# Design review: a nanobody against a condensation domain-containing protein

The target was a condensation domain-containing protein from Actinomycetes.

Target sequence: MTVQVRAGLGEGRLVTAVESVLCRHPELRGDAARCFHRVEVGDPVAATPARLAEAGDRLESEEGLLQAVWLDAGPERSGRLLLVLHEQAGVSWQTLLPELVSGWTSSA

Starting nanobody sequence, numbered sequentially along the chain: QVQLQESGGGLVQAGGSLRLSCTTSGFTDDDSLFSWFRQAPGEEREFVGAIFSGEIPIDYADSVKGRFTISRDNAKNTFYLQMNSLKTEDTAVYYCAAENRLSLGFREPESYKYWGQGTQVTVSS

The predicted pose of the binder on its target:
Amino acid sequence: MTVQVRAGLGEGRLVTAVESVLCRHPELRGDAARCFHRVEVGDPVAATPARLAEAGDRLESEEGLLQAVWLDAGPERSGRLLLVLHEQAGVSWQTLLPELVSGWTSSA
Amino acid sequence: QVQLQESGGGLVQAGGSLRLSCTTSGFTDDDSLFSWFRQAPGEEREFVGAIFSGEIPIDYADSVKGRFTISRDNAKNTFYLQMNSLKTEDTAVYYCAAENRLSLGFREPESYKYWGQGTQVTVSS
Repeated sequence: MTVQVRAGLGEGRLVTAVESVLCRHPELRGDAARCFHRVEVGDPVAATPARLAEAGDRLESEEGLLQAVWLDAGPERSGRLLLVLHEQAGVSWQTLLPELVSGWTSSA
Repeated sequence: QVQLQESGGGLVQAGGSLRLSCTTSGFTDDDSLFSWFRQAPGEEREFVGAIFSGEIPIDYADSVKGRFTISRDNAKNTFYLQMNSLKTEDTAVYYCAAENRLSLGFREPESYKYWGQGTQVTVSS
């Protein structure tokens, strides 16, 4: 799935919410260093197919069952967050997405 | 051609319940964001709550948490707001809004392309 990310949200908030979800859901079997990736891009839409494929490859070759890829279009433009969950994960987007969104959008 | 239409507004006593409906047409559920907003006289539109893909509640405004619930009947292309334990402060025109993608700006009216015309809810003491 893809999520539009407003300019200026910052990597720290994105990573912290992923870390929190991984802690709450040990069945995802990962850590943020392997699950979260930042990619600087000129065009997040154009970059999406290739970066989704890379995230899918990591799910197949690594232990973690969650991938989060931030397509960073710079501080002045909206980016895109790619979220990929392994089909055999014991938890669904109905559980994970509200927790992630709460972490990403809480007041600083 | 996407159209949204609210219904179910009316007059209700404080402590009562009311269910609003938003009928959607020309719009698909996949990767869709649906929200309720409200506007009291002299105020800006206020976020009430959002649901993603017809199934995943994303957030509710603190003022309505535990009292309001968003749901969807996919068979009827209808989006609901169940309002319980109503207060006089809940008096407003309620609007449904939709967008064909999830955005982290979902609390902002500017994130939504499609809007209904509004339905009045009046809570008397």

Every structure and outcome described here came from a model's prediction, and none from an experiment.

## CDR3 against target Val101

The first candidate carried Phe106Leu in the binder's CDR3, a mutation predicted to be beneficial for binding relative to the starting design. Phe106 had rested against target Val101, and leucine kept that contact with a smaller, aliphatic side chain. Elsewhere, binder Ile58 gained contact with target Pro98, and binder Leu104 with target Leu100, while binder Ile56 drew away from target Trp93 and Leu97. Binder Arg101 lost its hydrogen bond to target Gln4 and came close to the like charge of target Arg80.

The smaller side chain may have let the loops settle more comfortably, although such mixed changes pointed to no single cause. The Phe106Leu variant became the working design.

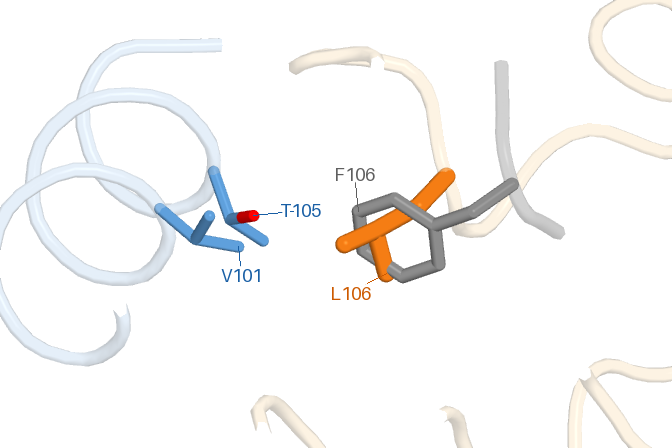
Phe106Leu, with the old side chain in gray, the new one in orange, and target Val101 and Thr105 in blue. Only one of the repeated predictions is pictured each time, with dashes for its possible hydrogen bonds; the discussion ignores those that don't recur across predictions.

## The margins of CDR2 and CDR3

Predicted binding after Gly54Ser, in CDR2, was greatly reduced. Gly54 had made no stable contact with the target, and the serine variant could not be placed on the target with confidence. The contacts therefore offered no explanation, and the working design kept its glycine.

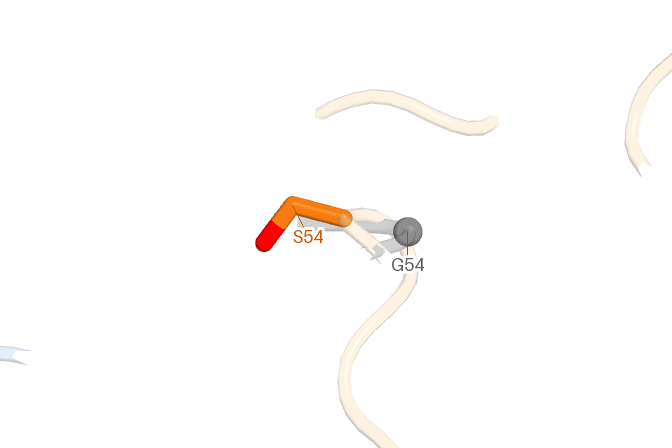
Gly54Ser, with no target residue near enough to be drawn.

The Ser111Ala variant, mutated in CDR3, was modelled as a much worse binder than the working design. Ser111 had only grazed target Arg6, and with alanine no reliable binding arrangement emerged. The serine hydroxyl might have helped to shape the loop, but so faint a contact with the target did not account for the size of the loss. Ser111 was retained.

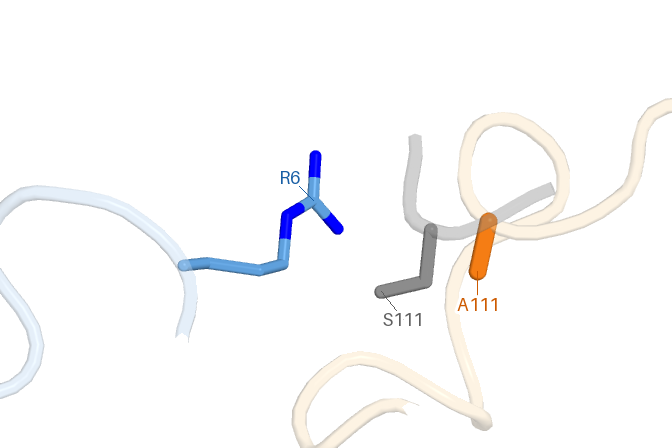
Ser111Ala beside target Arg6.

## CDR3 between the target's strand and helix

When introduced into the working design, Leu104Phe severely impaired predicted binding. Leu104 had lain against Val3 on the target's N-terminal strand and against Leu100 and Trp104 on its helix, while hydrogen bonding backbone to backbone with target Gln4. The phenylalanine variant gave no trustworthy complex.

A rigid aromatic ring was plausibly too bulky for a space that suited leucine, and a poor fit there could also have disturbed the backbone pairing. Leucine stayed.

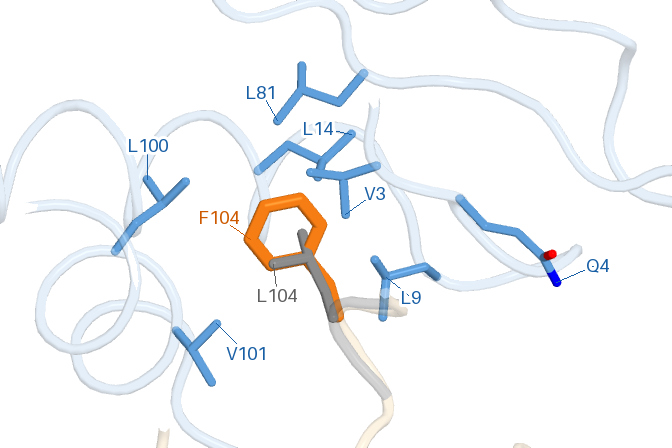
Leu104Phe among target Val3, Gln4, Leu9, Leu14, Leu81, Leu100 and Val101.

## Polar positions in CDR2 and CDR1

With Glu55Gln in CDR2, computed binding suffered badly. Glu55 had made only glancing contact with target Gln94, and the glutamine variant's position on the target was uncertain. The mutation removed a negative charge while nearly preserving shape, but Glu55 had formed no salt bridge to the target that would explain the result. It was not carried forward.

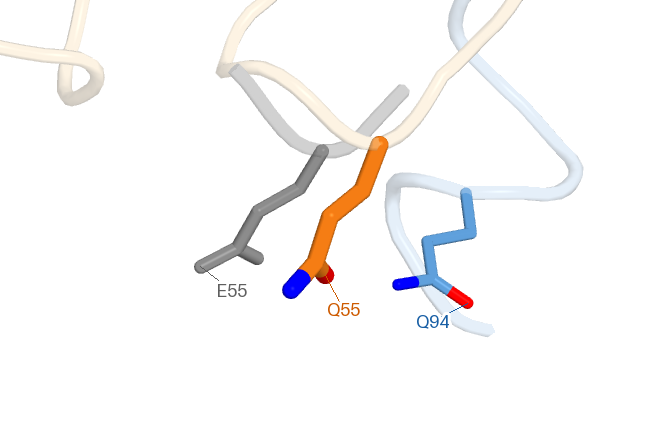
Glu55Gln beside target Gln94.

Thr28Ile, in CDR1, was predicted to be about neutral relative to the working design. Neither threonine nor isoleucine held a lasting contact with the target, so the added hydrophobic surface apparently had nothing to bury itself against. The working design kept Thr28.

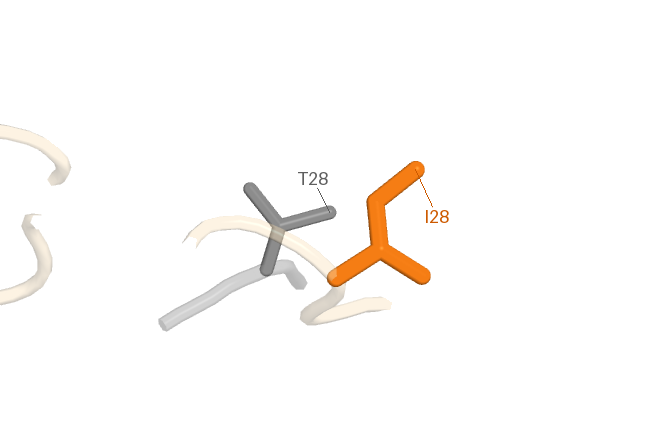
Thr28Ile, with no target residue within drawing range.

## CDR3 along the target's strands, loop and helix

Binding after Arg101Glu, in CDR3, was predicted to improve. Arg101 had leaned on target Gln4 while holding its positive charge near target Arg80. Glutamate preserved the Gln4 contact and formed a salt bridge with Arg80.

No contacts changed elsewhere, so the likeliest reason was the exchange of a repulsion for an attraction. Like charges facing each other across an interface are often worth testing by charge reversal. The mutation was kept, making Arg101Glu/Phe106Leu the working design.

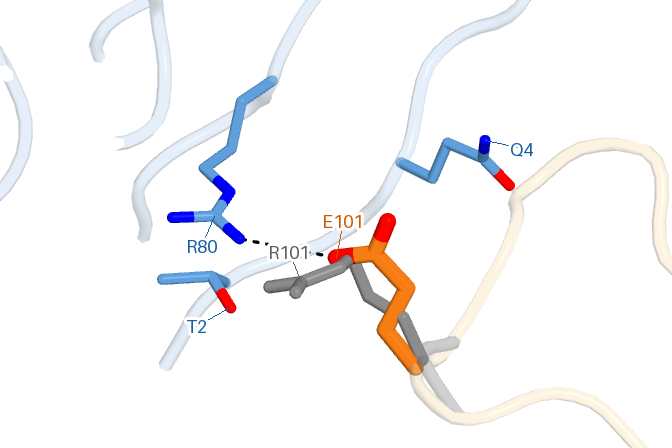
Arg101Glu with target Thr2, Gln4 and Arg80.

The Gly105Leu variant was computed to be a far worse binder than the working design. Binder Gly105 had just brushed target Trp104, whereas leucine reached Arg6 and Leu9 in the target's loop. At the same time, binder Ile58 lost contact with target Val101, and binder Leu104 with target Leu100.

Accommodating this branched hydrophobic side chain may have shifted the binder away from the helix, at a cost the new contacts could not repay. The candidate was dropped.

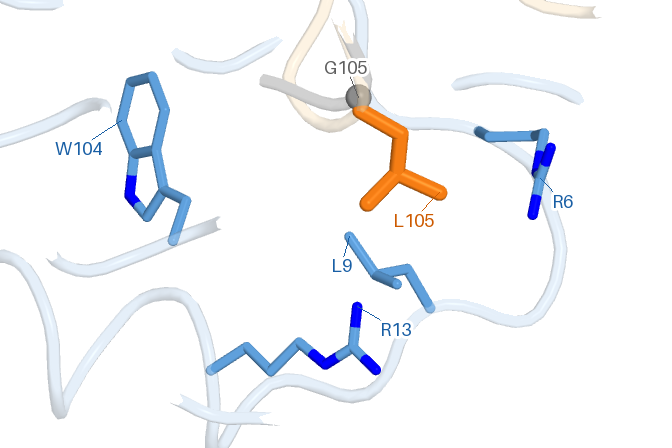
Gly105Leu with target Arg6, Leu9, Arg13 and Trp104.

Introducing Arg107Tyr, further along CDR3, impaired modelled binding. Arginine had lain against target Thr105, but tyrosine settled on target Val101, and binder Asp59 lost its own contact with that valine. The ring seemed to have given up one part of the helix only to compete for a spot the binder already covered. Arg107 remained.

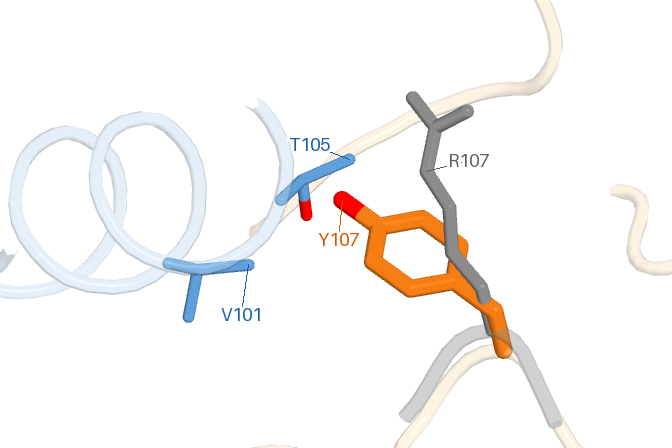
Arg107Tyr with target Val101 and Thr105.

As for Glu108Asp, predicted binding was essentially unaffected. Binder Glu108 had formed a salt bridge with target Arg6, while aspartate, shorter by a methylene group, made no persistent contact. That bridge probably contributed little, as is common for charge pairs that water can readily solvate. The working design kept glutamate.

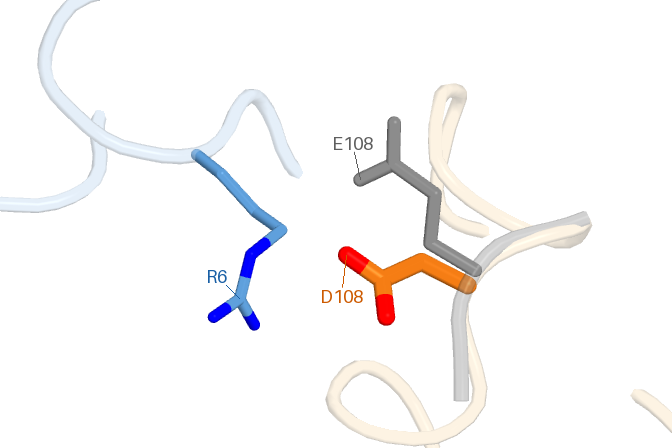
Glu108Asp near target Arg6.

## CDR2 on the helical face

Ile58Arg, in CDR2, was expected to be detrimental to binding relative to the working design. Isoleucine had covered target Leu97, Pro98 and Val101, whereas arginine scarcely reached Pro98. Binder Phe52 also lost target Met1 and Leu97, and binder Ile56 lost target Pro98. In exchange, binder Pro57 met target Leu97, binder Arg107 met target Val101, and binder Glu108 formed a salt bridge with target Arg13.

The pattern suggested that a long, charged side chain suited this nonpolar patch poorly and displaced its neighbours. Isoleucine was retained.

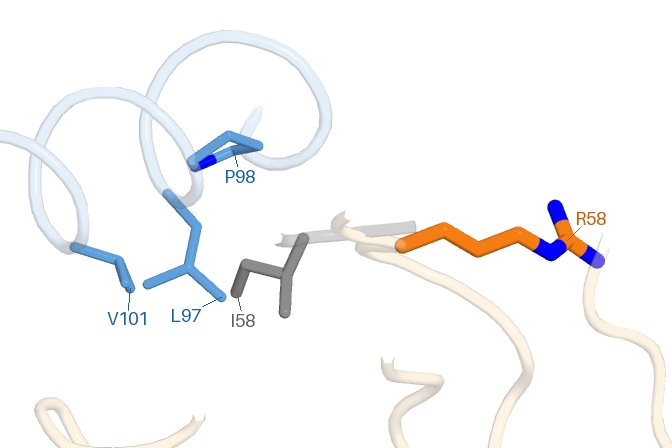
Ile58Arg with target Leu97, Pro98 and Val101.

The Ile56Tyr variant was predicted to be about as good a binder as the working design. Binder Ile56 had touched target Gln94 and Pro98, and tyrosine kept only the contact with Gln94. The position appeared to have room for a ring without profiting from it, and the mutation was not adopted.

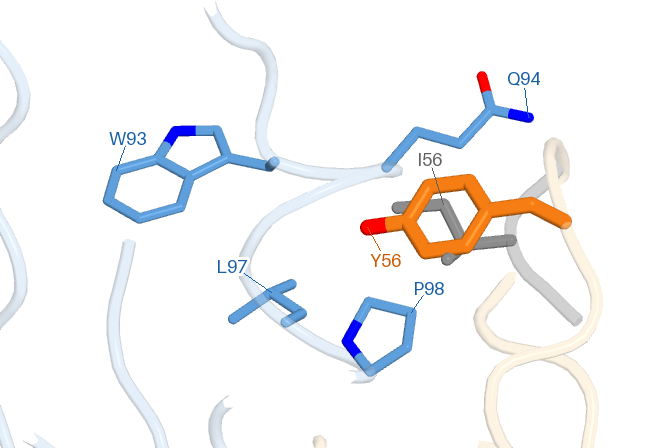
Ile56Tyr with target Trp93, Gln94, Leu97 and Pro98.

## CDR3 beside target Arg6 and Trp104

When introduced into CDR3, Gly105Asp improved predicted binding. Where glycine had only skimmed target Trp104, aspartate nestled against both Arg6 and Trp104 and formed a hydrogen bond with the tryptophan. Unlike leucine at this position, it cost no contacts elsewhere.

The site therefore had room for a side chain, and seemed to prefer a short, polar one. The positive charge of target Arg6 may also have favored an acid, although no salt bridge was seen. Arg101Glu/Gly105Asp/Phe106Leu became the working design.

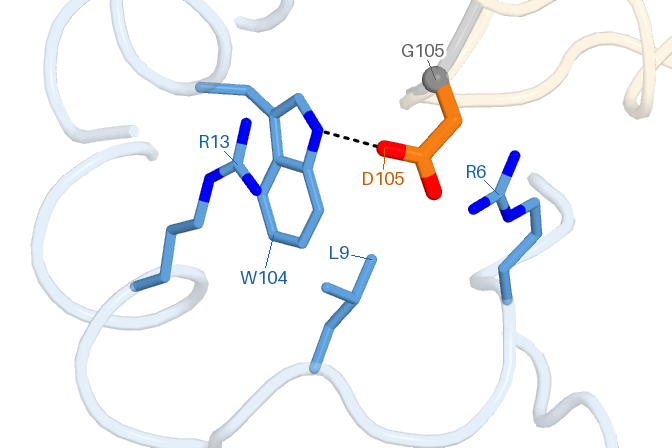
Gly105Asp with target Arg6, Leu9, Arg13 and Trp104.

## The helical face, the strand edge and the CDR2 margin

In the case of Ile58Leu, computed binding was largely unaffected. In this working design, binder Ile58 sat against target Val101, while leucine contacted Leu97 and Pro98 instead. Taken with the arginine result, this suggested that nonpolar character mattered more here than the exact branching. Ile58 stayed.

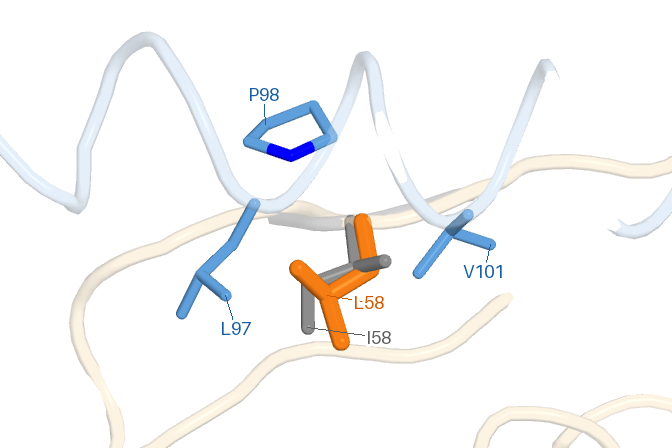
Ile58Leu with target Leu97, Pro98 and Val101.

Ser103Thr, in CDR3, was modelled as roughly neutral for binding. Serine had made only light contact with target Val3 and Gln4, and threonine formed a hydrogen bond to the Gln4 backbone. A new hydrogen bond usually replaces one with water, which may be why it brought no clear advantage. Serine was kept.

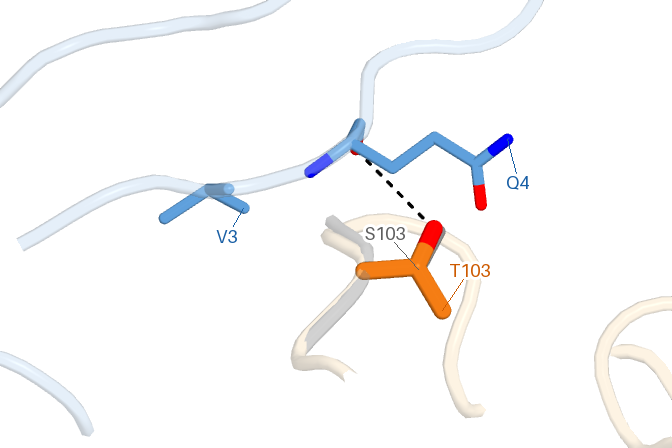
Ser103Thr beside target Val3 and Gln4.

Predicted binding after Gly54Ser, now made in the Arg101Glu/Gly105Asp/Phe106Leu design, was about unchanged. Neither glycine nor serine engaged the target consistently. The same mutation had caused a large predicted loss before Arg101Glu and Gly105Asp were present. A better anchored CDR3 may have made the complex more tolerant, but the contacts at position 54 did not explain the difference. Glycine was retained.

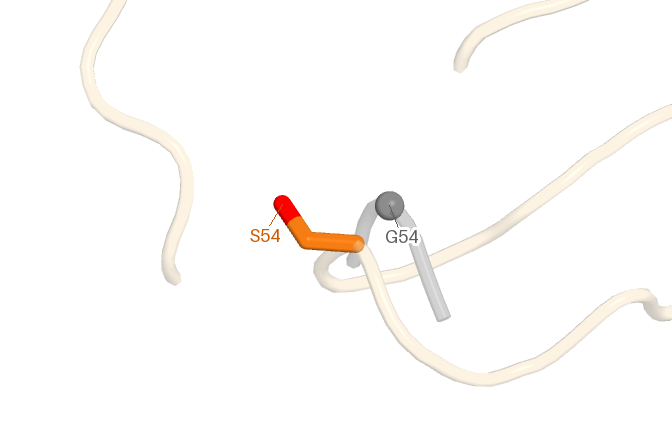
Gly54Ser, with no target residue close enough to appear.

## The whole interface

The best design overall was Arg101Glu/Gly105Asp/Phe106Leu, with all its mutations in CDR3. It was predicted to bind far better than the starting nanobody, and its interface was modelled with moderate confidence.

Final sequence: QVQLQESGGGLVQAGGSLRLSCTTSGFTDDDSLFSWFRQAPGEEREFVGAIFSGEIPIDYADSVKGRFTISRDNAKNTFYLQMNSLKTEDTAVYYCAAENELSLDLREPESYKYWGQGTQVTVSS

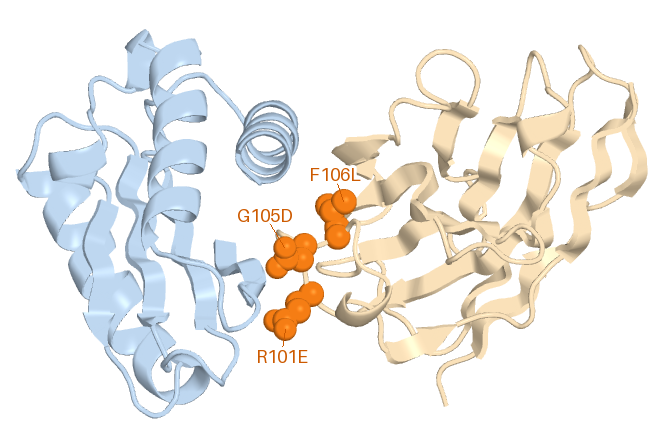
The final complex, with the target in pale blue, the binder in pale orange, and the side chains of Arg101Glu/Gly105Asp/Phe106Leu as orange spheres.

The predictions favored a binder that paired its CDR3 backbone with the target's N-terminal strand and covered the adjacent helix with mostly aliphatic side chains. Binder Leu102 and Leu104 both made backbone hydrogen bonds with target Gln4 and lay against Val3, with the former also reaching target Leu97 and the latter target Leu100 and Trp104. At binder position 106, facing target Val101, leucine was preferred to phenylalanine.

CDR2 extended the coverage, with Phe52 on target Met1 and Leu97, Ile56 on target Gln94 and Pro98, and Ile58 and Asp59 on target Val101. Tyrosine at 56 and leucine at 58 were tolerated without gain. Binder Phe52, Asp59 and Leu102 were never mutated, so the case for them rested on modelled contacts alone.

Around this core, the predictions favored acidic side chains at specific sites: glutamate at binder position 101, opposite target Arg80, and aspartate at 105, beside target Arg6 and Trp104. They disfavored arginine at binder positions 58 and 101, phenylalanine at 104, leucine at 105 and tyrosine at 107. They also supported keeping binder Glu55 and Ser111, whose replacements caused large, unexplained losses, and Gly54, where serine was at best neutral.